# Designing a nanobody against a DUF7344 protein

The target is a DUF7344 domain-containing protein from Natronolimnobius.

Target sequence: MHPETIDRTYKLLSNACRRQLLYLLLESEQWTVDTLARRLTAWEQETPAPAVTESETKQVKATLVHTHLPRLADHGAIEYDADREAVAPGSRFDEVCSFVDRARAVELGGSTSTQASSGELTS

Starting nanobody, numbered sequentially along the chain: QVQLQESGGGLVQPGGSLRLSCAASGSTSEILSMGWYRQAPGKQRELVAAIISKRIALYADSVKGRFTISRDNAKNTVYLQMNSLKPEDTAVYYCTARELGNFQLYWGQGTQVTVSS

The two are predicted to dock like this:
């Protein structure tokens, strides 16, 4: 991989919201901007998604539409259709996810549920 | 238009195994994902497993540890190895695919899987 491509990938991944968005796409390949915004707001507030209000999601949605989705799409990590408000993994999604594997383990694996499963394996 | 042909369905006893396969043809751009949905009578279609972005596997919780999805990207062919089958796995299994630039899934005609003693 060309050094400048690697630099762009790390710059893309230097934002926690963009990393969380990529983690959501590992749960399902089809998303609307509204469902992404709700889930990202829930993550940011440490609140279950059904409890997040529409007012709370508006700022996150604006940042997604104007900043994060265009940058992720320009890189090829996602596909983004602004008219349909649709988001899906792009042609470089697996490549970008390989760069984020360690961060994902730290940020998501910090929960105790994965360690409980690993604890069974070590017992 | 992408055309999907499933094969490998059938009748099997509980605890048995089946292997589904599906080949995609007629694509004009890169096929980024292929997978399997299923629909039991009176129920909505649900995701079973998918390979997205050519190599990342996703599974429904109900099949984790029992089913294994794999894909031959050169042949645009996806496989579902189904082990430890249960009566609740009985359904029509549909192959799916998504092309680059297309947000809608293509669907196969479906293949019946029946798990019965």
């Amino acid at each position: 991989m060309h050094p400048e491509t690697i630099d762009r990938t790390y710059k893309l991944l230097s934002n926690a919201c963009r990393r969380q968005l990529l983690y959501l796409l590992l749960e399902s390949e089809q998303w609307t901007v509204d469902t992404l915004a709700r889930r990202l707001t829930a993550w940011e507030q440490e609140t279950p998604a059904p409890a997040v209000t529409e007012s709370e999601t508006k700022q996150v949605k604006a940042t997604l539409v104007h900043t994060h989705l265009p940058r992720l799409a320009d890189h090829g990590a996602i596909e983004y259709d602004a008219d349909r408000e649709a988001v899906a993994p792009g042609s470089r999604f697996d490549e970008v996810c390989s760069f984020v594997d360690r961060a994902r383990a730290v940020e998501l694996g910090g929960s105790t549920s994965t360690q409980a499963s690993s604890g069974e394996l070590t017992s | 238009q992408v055309q999907l042909q499933e094969s490998g369905g059938g009748l099997v006893q509980p605890g048995g195994s089946l292997r589904l396969s599906c080949a995609a043809s007629g694509s004009t751009s890169e096929i980024l994902s292929m997978g399997w949905y299923r629909q039991a009578p009176g129920k909505q279609r649900e995701l079973v497993a998918a390979i997205i972005s050519k190599r990342i596997a996703l599974y429904a919780d109900s099949v984790k540890g029992r089913f294994t999805i794999s894909r031959d990207n050169a042949k645009n062919t996806v496989y579902l190895q189904m082990n430890s089958l249960k009566p609740e796995d009985t359904a029509v299994y549909y192959c799916t695919a998504r092309e680059l630039g297309n947000f809608q899934l293509y669907w196969g005609q479906g293949t019946q899987v029946t798990v019965s003693s």

All structures and binding effects here are computed predictions, and none has been tested by experiment.

## CDR2 and the end of CDR3

Q: What does the swap R55E do in the nanobody's CDR2?

A: It is far inferior by the score to the parent, the best design so far. Binder Arg55 lies against Asp94 on a target helix and forms a salt bridge with it. Glutamate would replace that attraction with repulsion, which probably explains why no reliable complex is predicted.

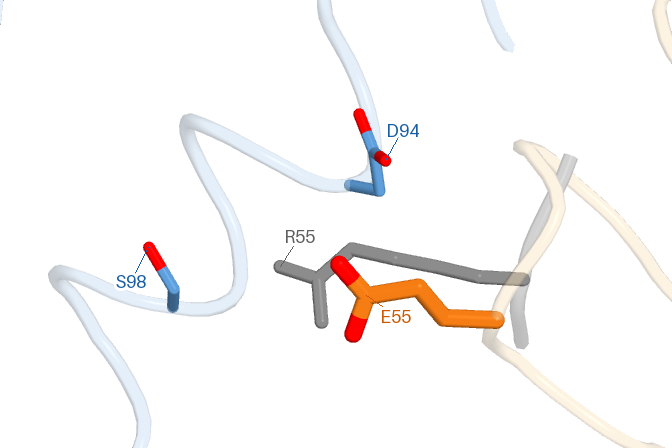
R55E overlaid on the parent's pose near target Asp94 and Ser98, with the old side chain gray, the new one orange and target residues blue. The close-ups each come from a single predicted structure, whose polar contacts are dashed; a bond that most other predictions lack is treated as absent in the text.

Q: How does Q104D fare in CDR3?

A: This swap is superior by the score and becomes the parent. Binder Gln104 only grazes target Gln30, whereas Asp104 forms a salt bridge with Arg84 in a target loop. Binder Leu58 also gains contact with target Glu27, but the new charge pair is the likelier cause.

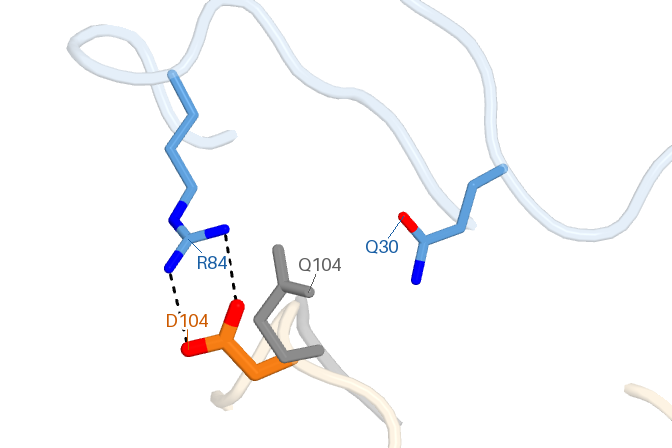
Q104D with target Gln30 and Arg84.

Q: What about L58K in CDR2?

A: The score hardly moves, and the parent stays. Binder Leu58 rests on target Glu27, Ser28 and Glu29. Lysine trades that packing for a hydrogen bond to the Glu27 backbone, while framework Tyr37 loses its bond to target Glu29. Despite the nearby acids, no salt bridge forms, and the changes seem to cancel.

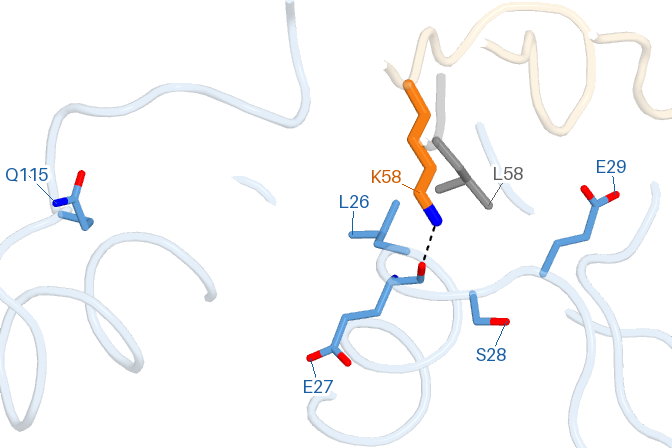
L58K with target Leu26, Glu27, Ser28 and Glu29.

## The leucines of CDR3

Q: What follows from L100G?

A: By the score it is far inferior, so it is dropped. Binder Leu100 leans on Glu79 in a target strand, and the variant has no dependable pose. Glycine removes the side chain and, beside Gly101, may leave the loop too flexible.

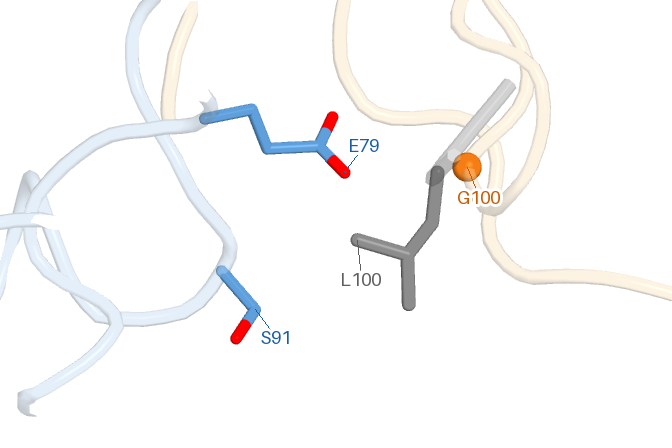
L100G overlaid on the parent's pose, with target Glu79 and Ser91.

Q: And L105K, further along the loop?

A: The variant is superior by the score and takes over as parent. Binder Leu105 scarcely reaches target Glu29 and Gln30, but the long, positive lysine makes a salt bridge with Glu29. Binder Phe103 also gains contact with target Arg84. Together these apparently outweigh the loss of binder Ser33's hydrogen bond to Glu29.

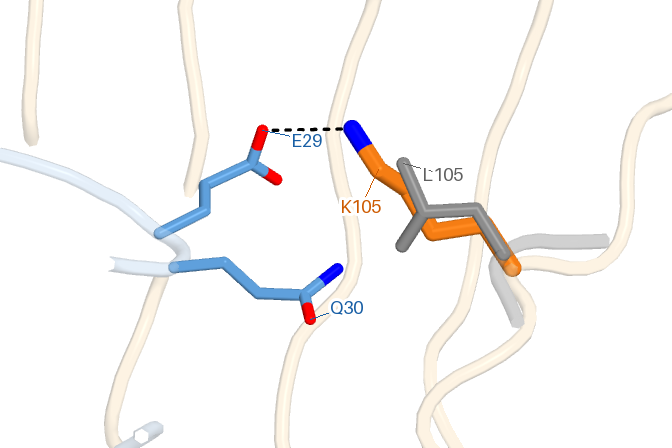
L105K with target Glu29 and Gln30.

## CDR2 beside the target's Gly90 loop

Q: How does S53N compare with the parent?

A: It is inferior by the score and is not kept. Binder Ser53 sits against target Phe93 and Asp94, hydrogen bonding to the Asp94 backbone. Asparagine keeps the packing, adds Ser91, and bonds instead to the backbones of target Gly90 and Ser91. Binder Leu58 slides from target Glu27 to Leu26. These contacts offer no clear reason for the decline.

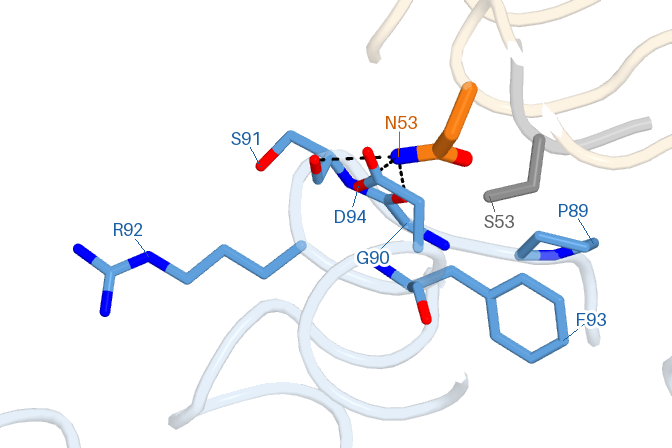
S53N with target Gly90, Ser91, Phe93 and Asp94.

Q: What happens with I52R next door?

A: The result is inferior by the score, leaving the parent in place. Binder Ile52 touches target Glu29. Arginine instead lies on target Pro89 and Phe93, bonds to the Gly90 backbone and pairs with Asp94. However, the nanobody shifts, and its Ser53 loses contact with Phe93. A new salt bridge may not repay a disturbed fit.

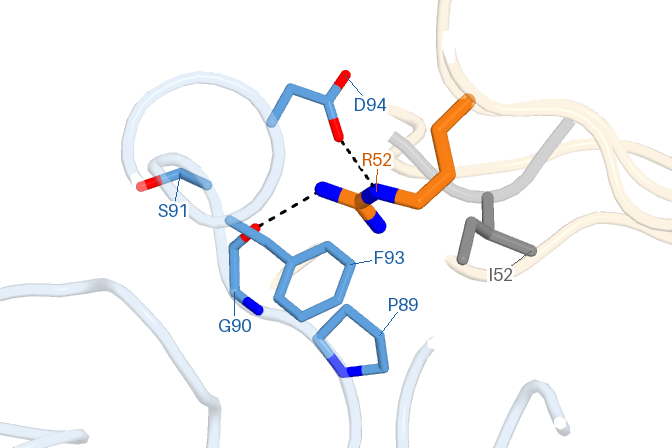
I52R, with the old binder overlaid on the new pose, beside target Pro89, Gly90, Phe93 and Asp94.

## CDR3 along the target's strands

Q: What is the effect of G101R?

A: It proves far inferior by the score and is discarded. Binder Gly101 hydrogen bonds through its backbone to target Glu79. Arginine might seem a natural partner for that acid, yet no convincing pose emerges. Its bulk may prevent the close backbone approach that glycine allows.

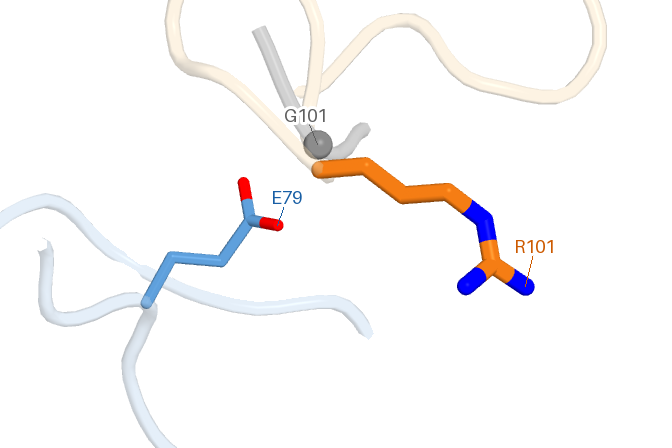
G101R overlaid on the parent's pose, with target Glu79.

Q: How does a step combining S33T in CDR1, S53N in CDR2 and F103I in CDR3 turn out?

A: The trio is superior by the score, and all three swaps enter the parent. Thr33 adds a methyl group and settles against target Glu29, which serine only brushed. Asn53 hydrogen bonds to target Asp94 and the Gly90 and Ser91 backbones. Ile103 loses phenylalanine's packing on target Gln30 and Tyr80, but bonds to Gln30 through its backbone and still covers Glu79, Asp81, Arg84, Ala86, Val87 and Ala88.

Nearby contacts rearrange too: binder Ile52 gains target Phe93, and binder Leu100 loosens from target Glu79. No single swap can claim the gain, and since S53N was inferior alone, its effect may depend on context.

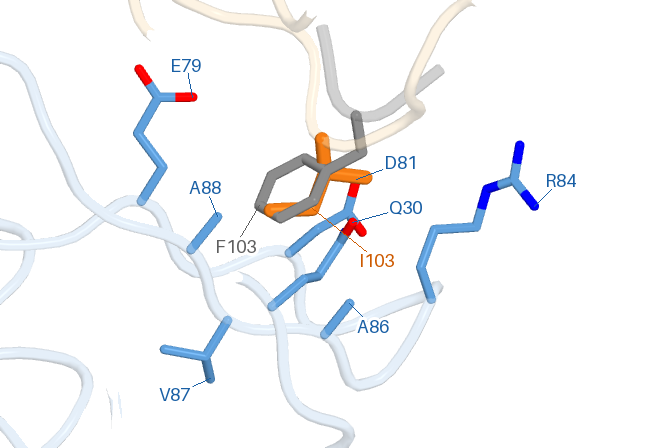
F103I with target Gln30, Glu79, Asp81, Arg84 and Ala86 through Ala88.

Q: What comes of T28I in CDR1, I56V in CDR2 and the reversal I103F?

A: This set is inferior by the score, so the parent stands. Binder position 28 makes no lasting target contact with either residue. The shorter Val56 keeps target Asp94 but loses Phe93 and Cys97, while Phe103 regains its packing on target Gln30 and Tyr80. Binder Thr33 and Ile52 both lose target Glu29. Thinner hydrophobic contact with the helix is a plausible cause, though the swaps are not separated.

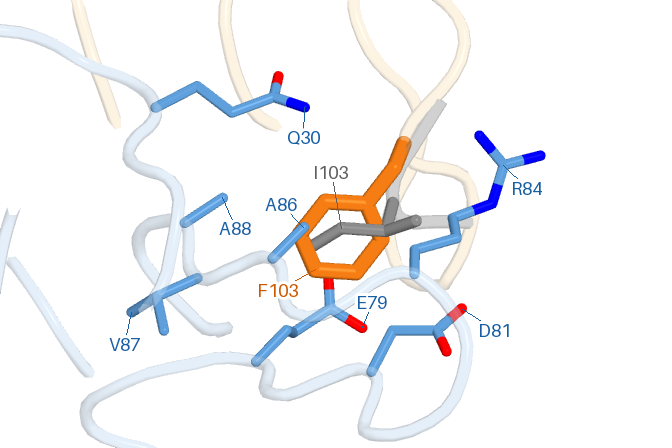
I103F with target Gln30, Glu79, Asp81, Arg84 and Ala86 through Ala88.

Q: Does L100E make a difference?

A: The score is essentially unchanged, and the parent is retained. Binder Leu100 now only skims target Glu79 and Ser91, and glutamate does the same. This tolerance suggests that the earlier glycine harmed loop shape more than it harmed any hydrophobic contact.

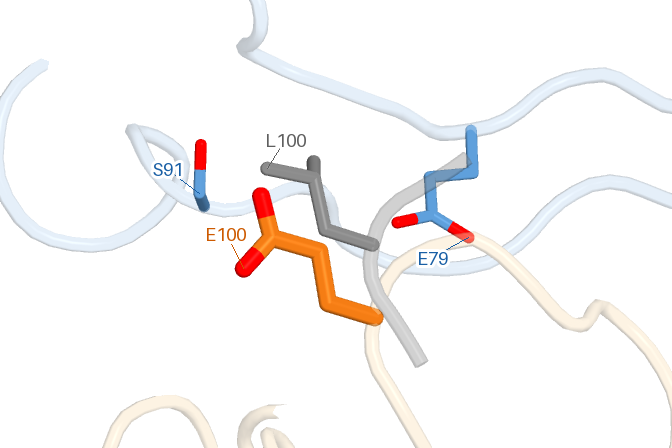
L100E with target Glu79 and Ser91.

## CDR2 and its partners in CDR3

Q: Where does N53F leave the design?

A: It leaves it far inferior by the score, and the swap is rejected. Binder Asn53 hydrogen bonds to target Gly90, Ser91 and Asp94. A phenyl ring cannot make those bonds and is probably too large for this polar corner. No trustworthy pose is found.

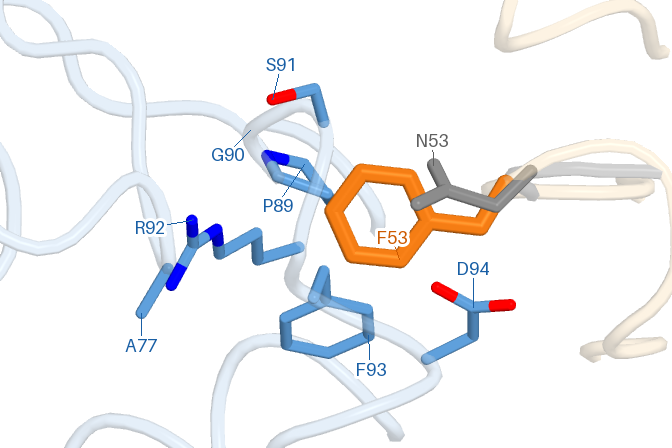
N53F overlaid on the parent's pose, with target Pro89 through Asp94.

Q: What if L58V, R98S and L100V are made together?

A: The combination is far inferior by the score and is set aside, with no credible complex predicted. In the parent, binder Leu58 contacts target Leu26, and Leu100 is peripheral. Binder Arg98 does much more: it pairs with target Glu79, rests on Ala88 and bonds to the Pro89 backbone. Serine lacks the charge and reach for this, making R98S the leading but unproven suspect.

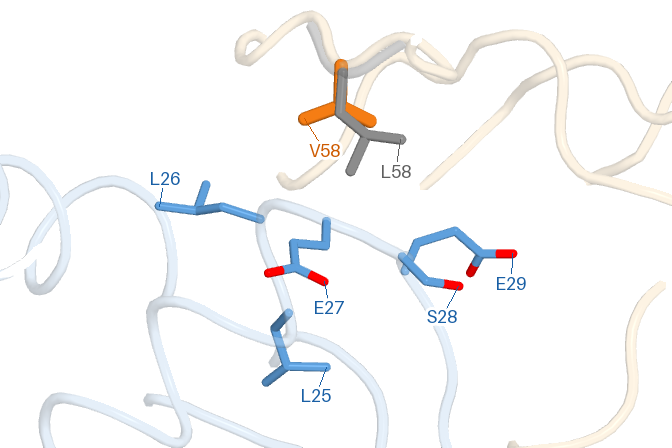
L58V overlaid on the parent's pose, with target Leu25 through Glu29.

Q: How do I52N, L100Y and G101Y fare as a group?

A: They are far inferior by the score and go no further. The model cannot place this variant with confidence. Asparagine puts a polar group where binder Ile52 meets target Glu29, Pro89 and Phe93. The tyrosines add bulk near target Glu79, one replacing the closely approaching Gly101. Any of these changes could contribute.

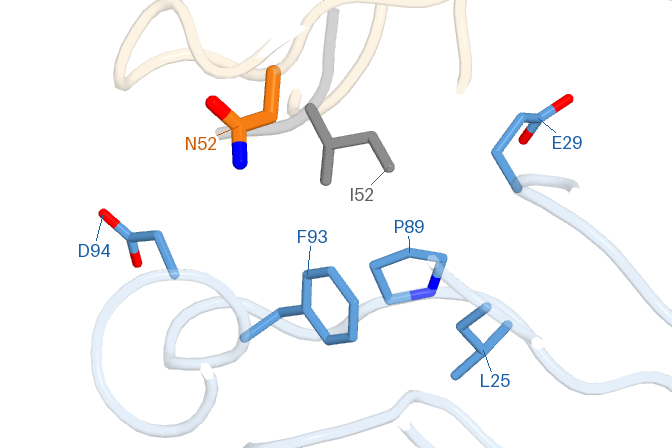
I52N overlaid on the parent's pose, with target Glu29, Pro89 and Phe93.

Q: What about I52V, L58I and G101D?

A: By the score this step is inferior, and the parent remains. Binder Val52 keeps target Pro89 and Phe93 but loses Glu29, while Ile58 extends from target Leu26 to Glu27 and Glu29. Asp101 preserves the backbone bond to target Glu79, so glycine is not essential for it. However, it brings a negative charge close to that acid, and repulsion may account for part of the decline.

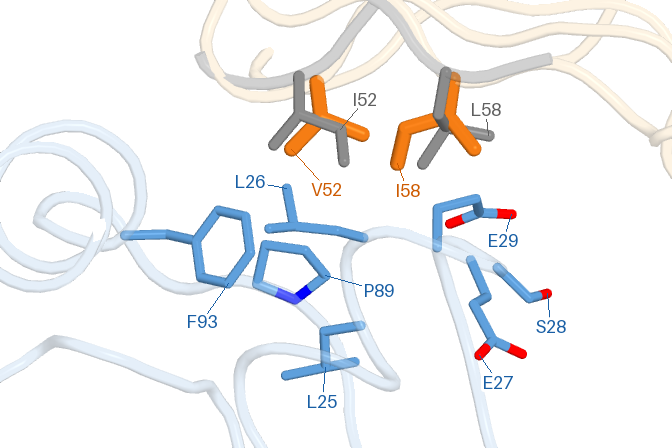
L58I and I52V with target Leu26, Glu27, Glu29, Pro89 and Phe93.

Q: What results from A50G in CDR2 with E99R and D104N in CDR3?

A: A design far inferior by the score, which is not carried forward. Its pose is too uncertain to read. In the parent, binder Ala50 and Glu99 hardly meet target Glu29 and Glu79, respectively, whereas Asp104 pairs with target Arg84. Neutral asparagine cannot keep that salt bridge, but the other swaps might also distort the loops.

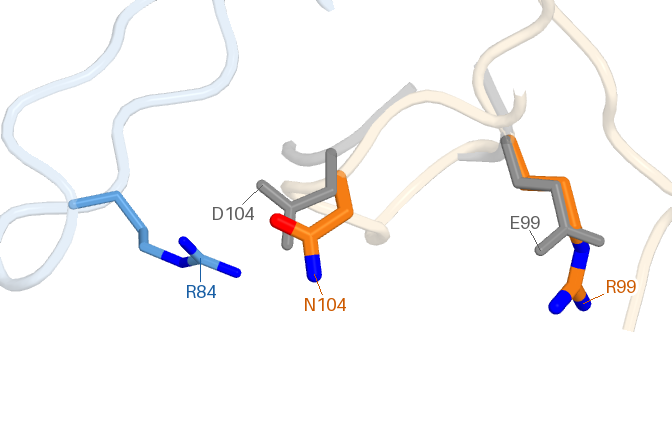
D104N and E99R overlaid on the parent's pose, with target Arg84.

## CDR1 and the neighboring loops

Q: How does the design respond to L32F, N53Y and I103V?

A: It comes out far inferior by the score, with no secure pose, and the parent is kept. Binder Leu32 and Asn53 both meet target Gly90 and Ser91, so two aromatic rings could crowd that loop. Tyr53 recalls the poor result with Phe53. Valine also shortens the side chain covering the target's strands, and the blame cannot be apportioned.

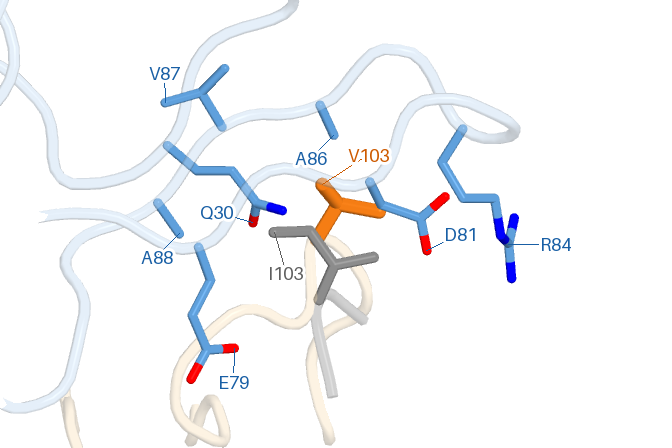
I103V overlaid on the parent's pose, with target Gln30, Glu79, Asp81, Arg84 and Ala86 through Ala88.

Q: What does L32I do by itself?

A: It is about level by the score and does not replace the parent. Isoleucine keeps leucine's contact with target Gly90 but loses Ser91, which binder Leu100 picks up. Binder Asn53 moves its hydrogen bond with target Asp94 to that residue's backbone. A similar-sized aliphatic group seems acceptable here.

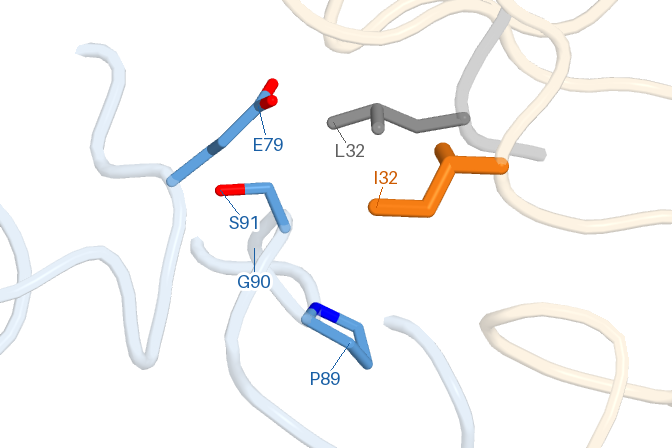
L32I with target Pro89, Gly90 and Ser91.

## The whole interface

The best design carries S33T, S53N, F103I, Q104D and L105K. It is far superior by the score to the start, and its interface is predicted with confidence.

Final sequence: QVQLQESGGGLVQPGGSLRLSCAASGSTSEILTMGWYRQAPGKQRELVAAIINKRIALYADSVKGRFTISRDNAKNTVYLQMNSLKPEDTAVYYCTARELGNIDKYWGQGTQVTVSS

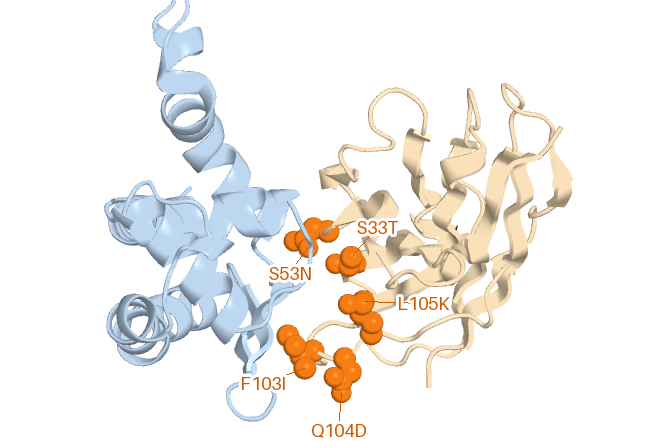
The final complex, with the target pale blue, the binder pale orange and side chains that differ from the start as orange spheres.

The predictions favor matched charges at four places: binder Arg55 against target Asp94, Arg98 against Glu79, Asp104 against Arg84, and Lys105 against Glu29. Single swaps support the pairs at 55, 104 and 105, while the case for Arg98 rests on its contacts and a combined step.

Between these pairs, the models favor aliphatic packing: binder Ile52 on target Pro89 and Phe93, Ile56 on Phe93 and Cys97, and Ile103 across the strands, where phenylalanine also fits. Leucine or isoleucine at binder position 32 suits target Gly90, and Thr33 rests on target Glu29. Binder position 53 appears to need a small hydrogen-bonding side chain, and glycine remains the preferred residue at 101. Positions 58 and 100 each tolerate a charged replacement without predicted gain.

The predictions argue against acids facing target Asp94 or Glu79 at close range, aromatic rings at binder position 53, arginine at 52 or 101, and glycine at 100. They favor new charge pairs where a side chain is underused and the existing pose can be preserved.